The surface this binder covers is mostly loops, with a tryptophan and two neighboring tyrosines set among hydrophobic side chains and a pair of aspartates. It belongs to low molecular weight phosphotyrosine protein phosphatase 1-like, from damselflies (Zygoptera).

Target sequence: MAERKRKILFVCLGNICRSPMAMAIFRNLTDDWDCDSAALGPWHTGNSPDRRAIKTLESYGIKLTHAARMITSNDFHTFDIIMGMDHENIKTLRGMAPPKTENKIKLITEFDPEKADIVPDPYYDSGAEGFDLCYKICKRSLEKFLSTNG

Starting minibinder, 74 residues: QLKADETYESKVKVDGEEFTLIIKGGELVTEVPESKKKKVKKEFRKSLFAEYFNGKGMTQETATAIFKKVIENI

A model of the two together, with the target as the first chain:
């Protein structure tokens, strides 16, 4: 019998751009994990992902469907890994983590073989270039993550 | 929800200049120069999130209403 499926949660501020993209990319790379994505801020709760995120992933053959939700304290117990997109995400996650769950918190670019500092927030971009960058950083980071944590 | 007798005020600093964002009676009454709008929106989102997260008693509903009024009306 297989072990229980490992679980990973992708987190960004709004859960309509970066973290839903990371989630969809990860699901496309493997069936061996359960994954979800969540927001730190409340203001997009219930919304579908940004259309630019959806279109960008479609151009790579990936379907993105999600309804934004807030992270909960229970998520720190449910998920084995909680991945933030930037340093502000990590700081916030560490501030809310229940005792003995802090080691679950990872910055996604920690795994980037090209050593990007963060996944920049594309929300205020006028175009889609920031979404293509998000795809590329997330994909290579998650490929590396899976090569070692499989 | 912000009501007619409620005022929300936030100060953000962009390019060395301070902007005071005021919502009164559910309406944004502050004007921001076009050239500064993107940066003001980014700084305001950070400030609003910090206020919400650090337990100033702001509900999700209130934070969402403020976010939408500022972001959609600057």
């Amino acid at each position: 019998m297989a072990e229980r499926k490992r679980k990973i949660l992708f987190v960004c501020l709004g859960n309509i751009c970066r973290s839903p993209m990371a989630m969809a990319i990860f699901r496309n790379l493997t069936d061996d994990w359960d994954c979800d994505s969540a927001a730190l801020g409340p203001w997009h709760t219930g919304n579908s992902p940004d259309r630019r995120a959806i279109k960008t992933l479609e151009s790579y053959g990936i379907k993105l469907t999600h309804a934004a939700r807030m992270i909960t304290s229970n998520d720190f117990h449910t998920f084995d890994i909680i991945m933030g997109m930037d340093h502000e995400n990590i700081k916030t996650l560490r501030g809310m983590a229940p005792p003995k769950t802090e080691n679950k918190i990872k910055l996604i670019t920690e795994f980037d073989p090209e050593k990007a500092d963060i996944v920049p927030d594309p929300y205020y971009d006028s175009g889609a270039e920031g979404f293509d960058l998000c795809y590329k950083i997330c994909k290579r980071s998650l490929e590396k993550f899976l090569s070692t944590n499989g | 929800q912000l009501k007619a007798d409620e005022t929300y005020e936030s100060k953000v600093k962009v390019d060395g200049e301070e902007f005071t964002l005021i919502i009164k009676g559910g309406e944004l009454v502050t004007e921001v120069p076009e050239s500064k709008k993107k940066k003001v929106k980014k700084e305001f989102r950070k400030s609003l999130f910090a206020e919400y997260f650090n337990g100033k008693g702001m509900t999700q509903e209130t934070a969402t209403a403020i976010f939408k009024k500022v972001i959609e009306n600057i």

The binder meets this surface with two helices, the first contributing positions between 38 and 53, the second between 60 and 71. Every structure and binding change here is a computer prediction, not a measurement. Each candidate is compared with the parent sequence, the best design up to that point.

Q: What does K42->M + R45->Y + L48->F + A63->L do?

A: It gives a large predicted loss. In the parent sequence, binder R45 lies against target L13, W43 and Y124 and forms a salt bridge with D121, while binder K42 and L48 touch target Y124 and W43, respectively. The candidate cannot be placed reliably, and no single replacement can be blamed.

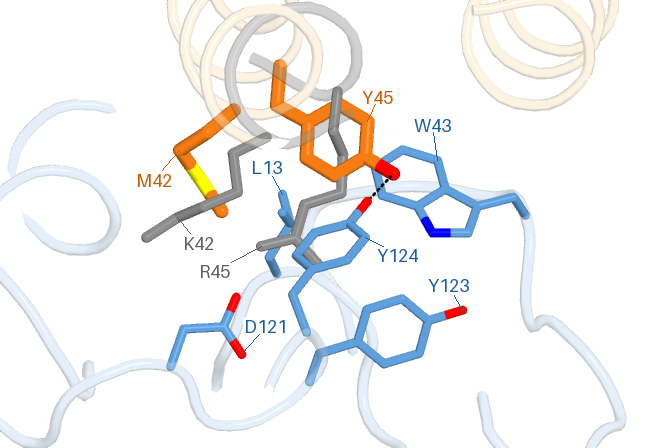
R45->Y and K42->M near target L13, W43, D121 and Y124, with old side chains gray, new ones orange and target residues blue. Dashes in these pictures mark polar contacts in a single prediction; the text counts only contacts that most of the models share.

Q: How does R45->H fare?

A: It is predicted to improve binding and is carried forward. Histidine gives up the salt bridge to target D121 but keeps the packing against L13, W43 and Y124, adding hydrogen bonds to the latter two. A compact ring with polar nitrogens seems to suit this aromatic setting.

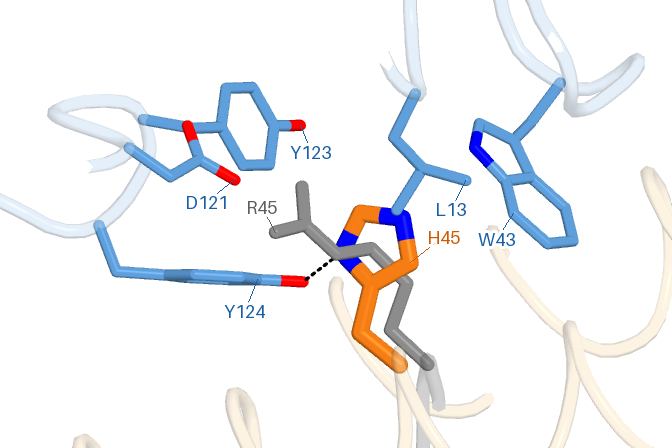
R45->H among target L13, W43, D121, Y123 and Y124.

Q: What about F49->M + Y52->R, further along the first helix?

A: This is expected to be a much weaker binder. Binder F49 normally covers target L13, L40, G41, W43 and T92, and binder Y52 rests on target P42 and M70. Removing both rings plausibly costs hydrophobic packing, though there is no trustworthy pose to confirm it.

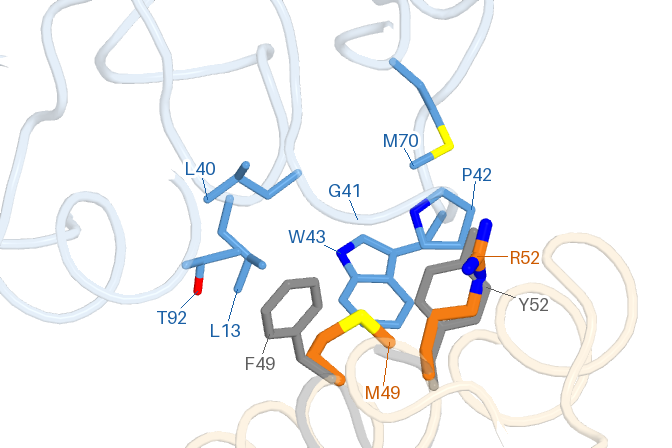
F49->M + Y52->R laid onto the parent sequence's pose, near target L13, P42, W43 and M70.

Q: Does F67->Y, in the second helix, make a difference?

A: Yes, a large predicted loss. Binder F67 sits against target W43, H44 and Y123, and one added hydroxyl leaves the binding geometry uncertain. The site may lack room, or a hydrogen-bond partner, for that polar group.

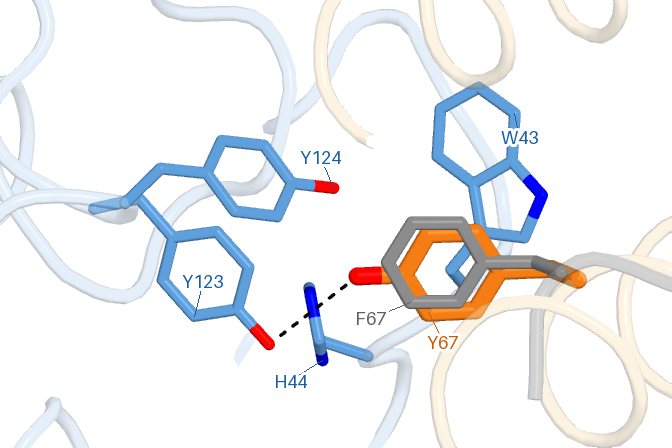
F67->Y beside target W43, H44, Y123 and Y124.

Q: What comes of K38->R + F49->S + Y52->R + K68->Y?

A: The set is predicted to impair binding severely. Binder position 38 loses its salt bridge to target D125, and binder S49 and R52 only graze the patch the rings covered. The new Y68 hydrogen-bonds to target H44 and the W43 backbone, apparently too little to compensate.

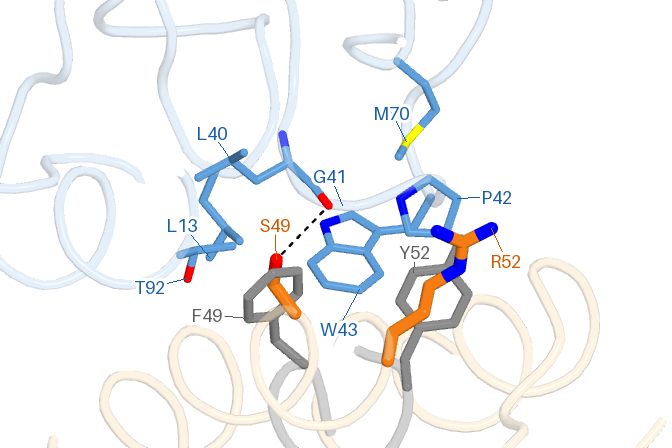
F49->S and Y52->R with target L13, L40, P42, W43 and M70.

Q: And Y52->W?

A: Predicted binding is essentially unchanged, so the parent sequence stays. Tryptophan covers target P42 and M70 as tyrosine does, suggesting that either ring serves. Elsewhere, hydrogen bonds to target Y123 and S126 appear, while some packing and the D125 salt bridge disappear.

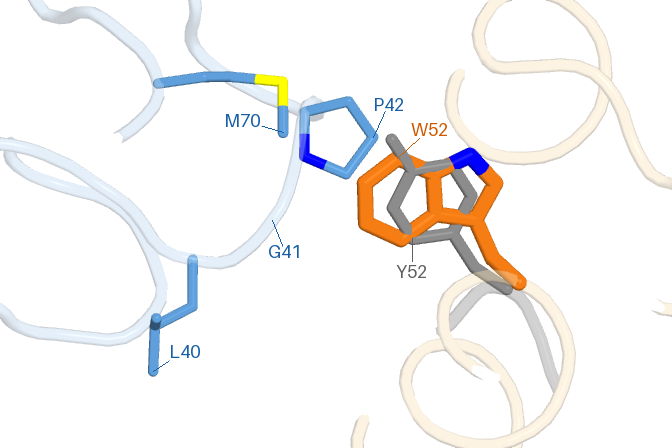
Y52->W next to target L40, G41, P42 and M70.

Q: What happens with S10->I + Q60->N?

A: The pair brings a predicted gain, and both replacements are kept. Binder position 10, on a strand, has no lasting target contact either way. In the second helix, the shorter N60 retains target P42 but loses M70, and binder K38 loses its salt bridge. These contacts do not explain the gain.

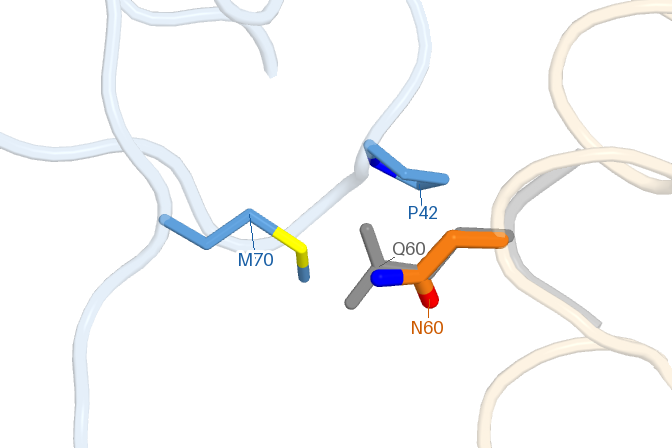
Q60->N near target P42 and M70.

Q: How does I71->F compare?

A: It is expected to be a weaker binder. Binder I71 touches target Y124, and phenylalanine reaches Y123 too, so the contacts offer no clear reason for the loss.

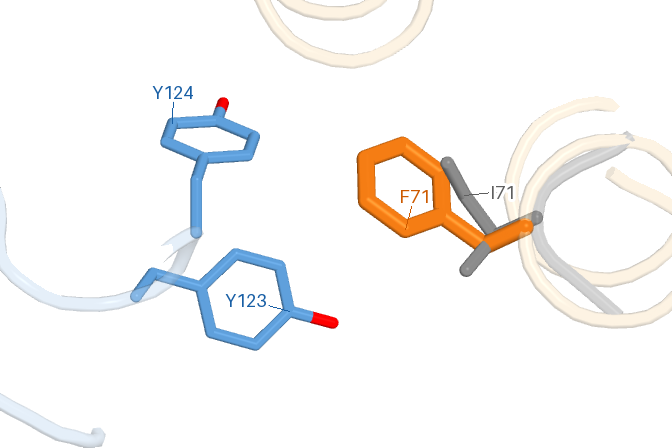
I71->F beside target Y123 and Y124.

Q: Where does K41->L + L48->F + F49->E + Y52->L lead?

A: To a large predicted loss, with no dependable placement. The original side chains cover a stretch of the target that includes Y124, W43, L13 and P42. Putting a charged glutamate in binder F49's largely hydrophobic site is a likely cost, although it is not tested alone.

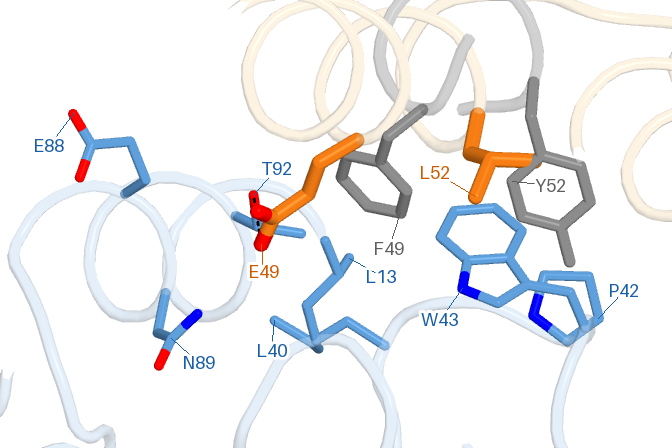
F49->E and Y52->L with target L13, P42, W43, E88 and T92.

Q: What is the effect of K42->R + Y52->W + F53->R + T64->V?

A: This candidate is expected to be a stronger binder and becomes the parent sequence. Binder R42 still lies on target Y124, and adds a salt bridge to D125 and a hydrogen bond to the D121 backbone. Binder K38 also regains its bridge to target D125.

Binder W52 extends to target G41, binder R53 keeps target T92 but loses M96, and binder V64 shifts from target W43 to P42. Arginine's ability to engage several oxygens may help beside the acidic loop, but the credit belongs to the whole set.

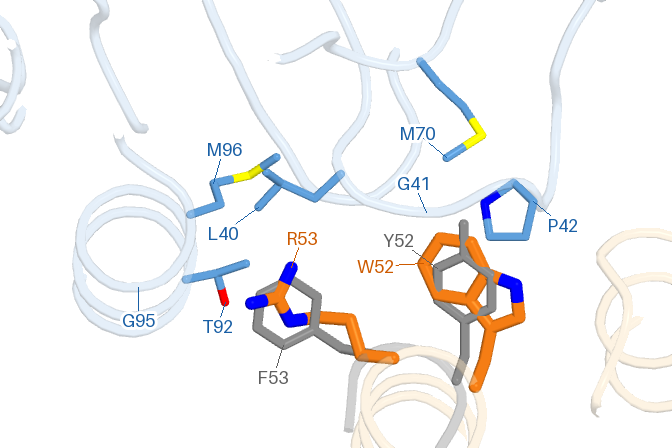
Y52->W and F53->R near target G41, P42, M70, T92 and M96.

Q: What does I71->F do in this new parent sequence?

A: Predicted binding holds about level, and the replacement is not kept. The ring again adds target Y123 to the Y124 contact, while binder R42 loses its polar links and binder K41 leaves Y124. A replacement's effect can evidently depend on the surrounding sequence.

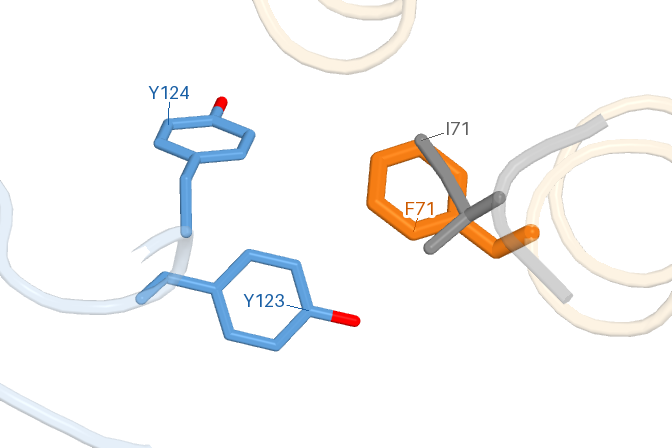
I71->F with target Y123 and Y124.

Q: How about K38->Y + K41->I + R53->G + I71->V?

A: A large loss is predicted, and the pose is unresolved. Binder K38, K41 and I71 all meet target Y124 in the parent sequence. Disturbing them and removing the charge that pairs K38 with target D125 may both matter, and glycine could loosen the first helix.

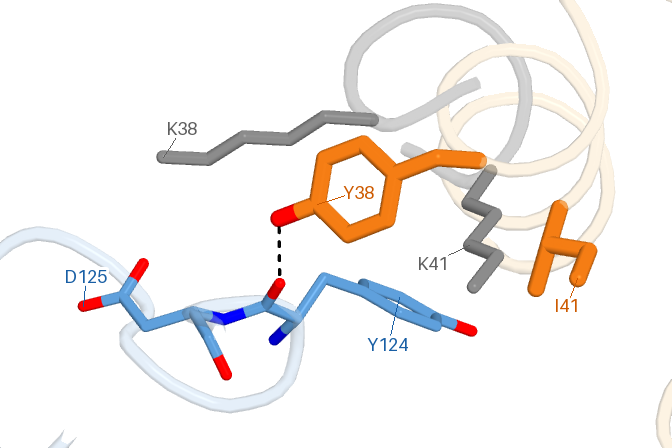
K38->Y and K41->I near target Y124 and D125.

Q: What follows from K41->Y + H45->V?

A: The pair is predicted to impair binding sharply, leaving no convincing complex. Valine's side chain cannot make binder H45's hydrogen bonds to target W43 and Y124. That is a plausible cause, but so is a bulky ring replacing the lysine against Y124.

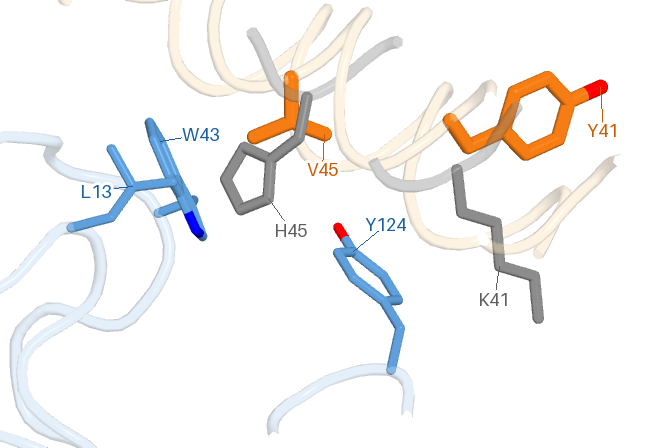
K41->Y + H45->V among target L13, W43 and Y124.

Q: How does L48->R + F49->Y + R53->Y + A63->S turn out?

A: It is expected to be a far weaker binder. Binder L48 and F49 both offer nonpolar surface to target W43, so a charge and a hydroxyl may fit poorly there. Without a reliable structure, this remains a guess.

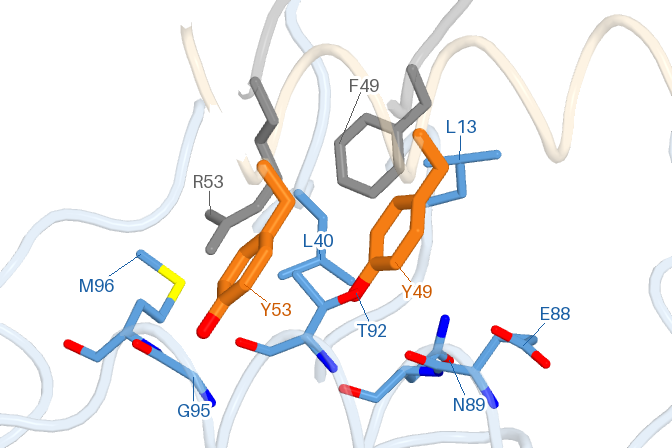
F49->Y and R53->Y laid onto the parent sequence's pose, near target L13, L40, T92 and M96.

Q: And K38->E + K41->L + H45->V + L48->F?

A: The result is a large predicted loss. The binder adopts a different pose: its positions 38 and 41 move from target Y124 to W43, its V45 shifts toward target L40 and T92, and its F48 has no steady partner. Losing histidine's hydrogen bonds and placing a negative charge near target D125 may both disfavor the original arrangement.

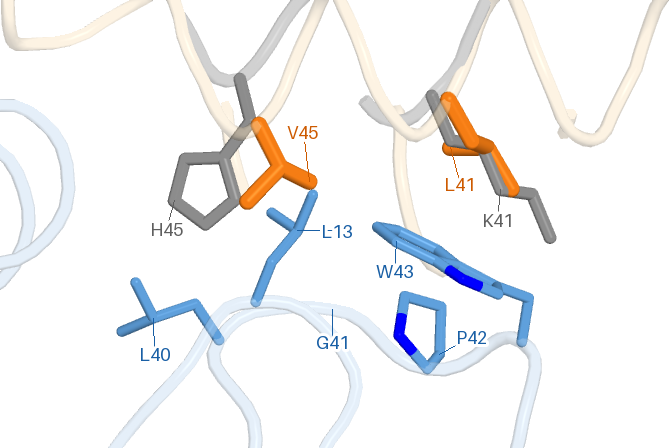
H45->V and K41->L near target L13, L40, P42 and W43, with the old binder laid onto the new pose.

Q: What does K69->I + I71->F change?

A: Next to nothing in predicted binding, so neither is adopted. Binder position 69 makes no consistent contact before or after. Binder F71 again spans target Y123 and Y124, while binder R42 loses its links to target D121 and D125.

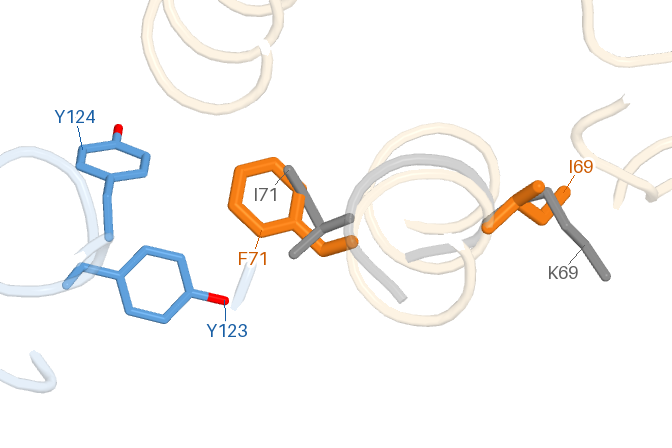
K69->I + I71->F with target Y123 and Y124.

The best design combines S10->I + K42->R + R45->H + Y52->W + F53->R + Q60->N + T64->V. It shows a large predicted gain over the start, with a confidently modelled interface.

Final sequence: QLKADETYEIKVKVDGEEFTLIIKGGELVTEVPESKKKKVKREFHKSLFAEWRNGKGMTNETAVAIFKKVIENI

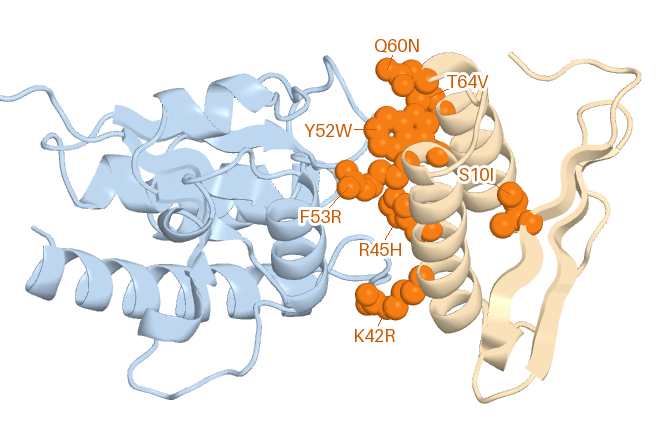
The whole final complex, with the target pale blue, the binder pale orange and side chains that differ from the start as orange spheres.

For this target, the predictions favor a binder built around H45, F49 and F67, all touching target W43. Position 45 suits a compact hydrogen-bonding ring, the only replacement to give a predicted gain alone. Positions 49 and 67 favor phenylalanine, though 49 is only ever changed alongside others. Around them, the favored binder has leucine at 48, tyrosine or tryptophan at 52 over target P42 and M70, and long, positive side chains at 38, 41 and 42 along the target's acidic Y124 loop.

The predictions argue against a hydroxyl on the ring at binder position 67, and show no benefit from phenylalanine at 71. Less certainly, because the evidence comes from combined replacements, they discourage valine at 45, replacing F49, and stripping the positive charge from 38 and 41.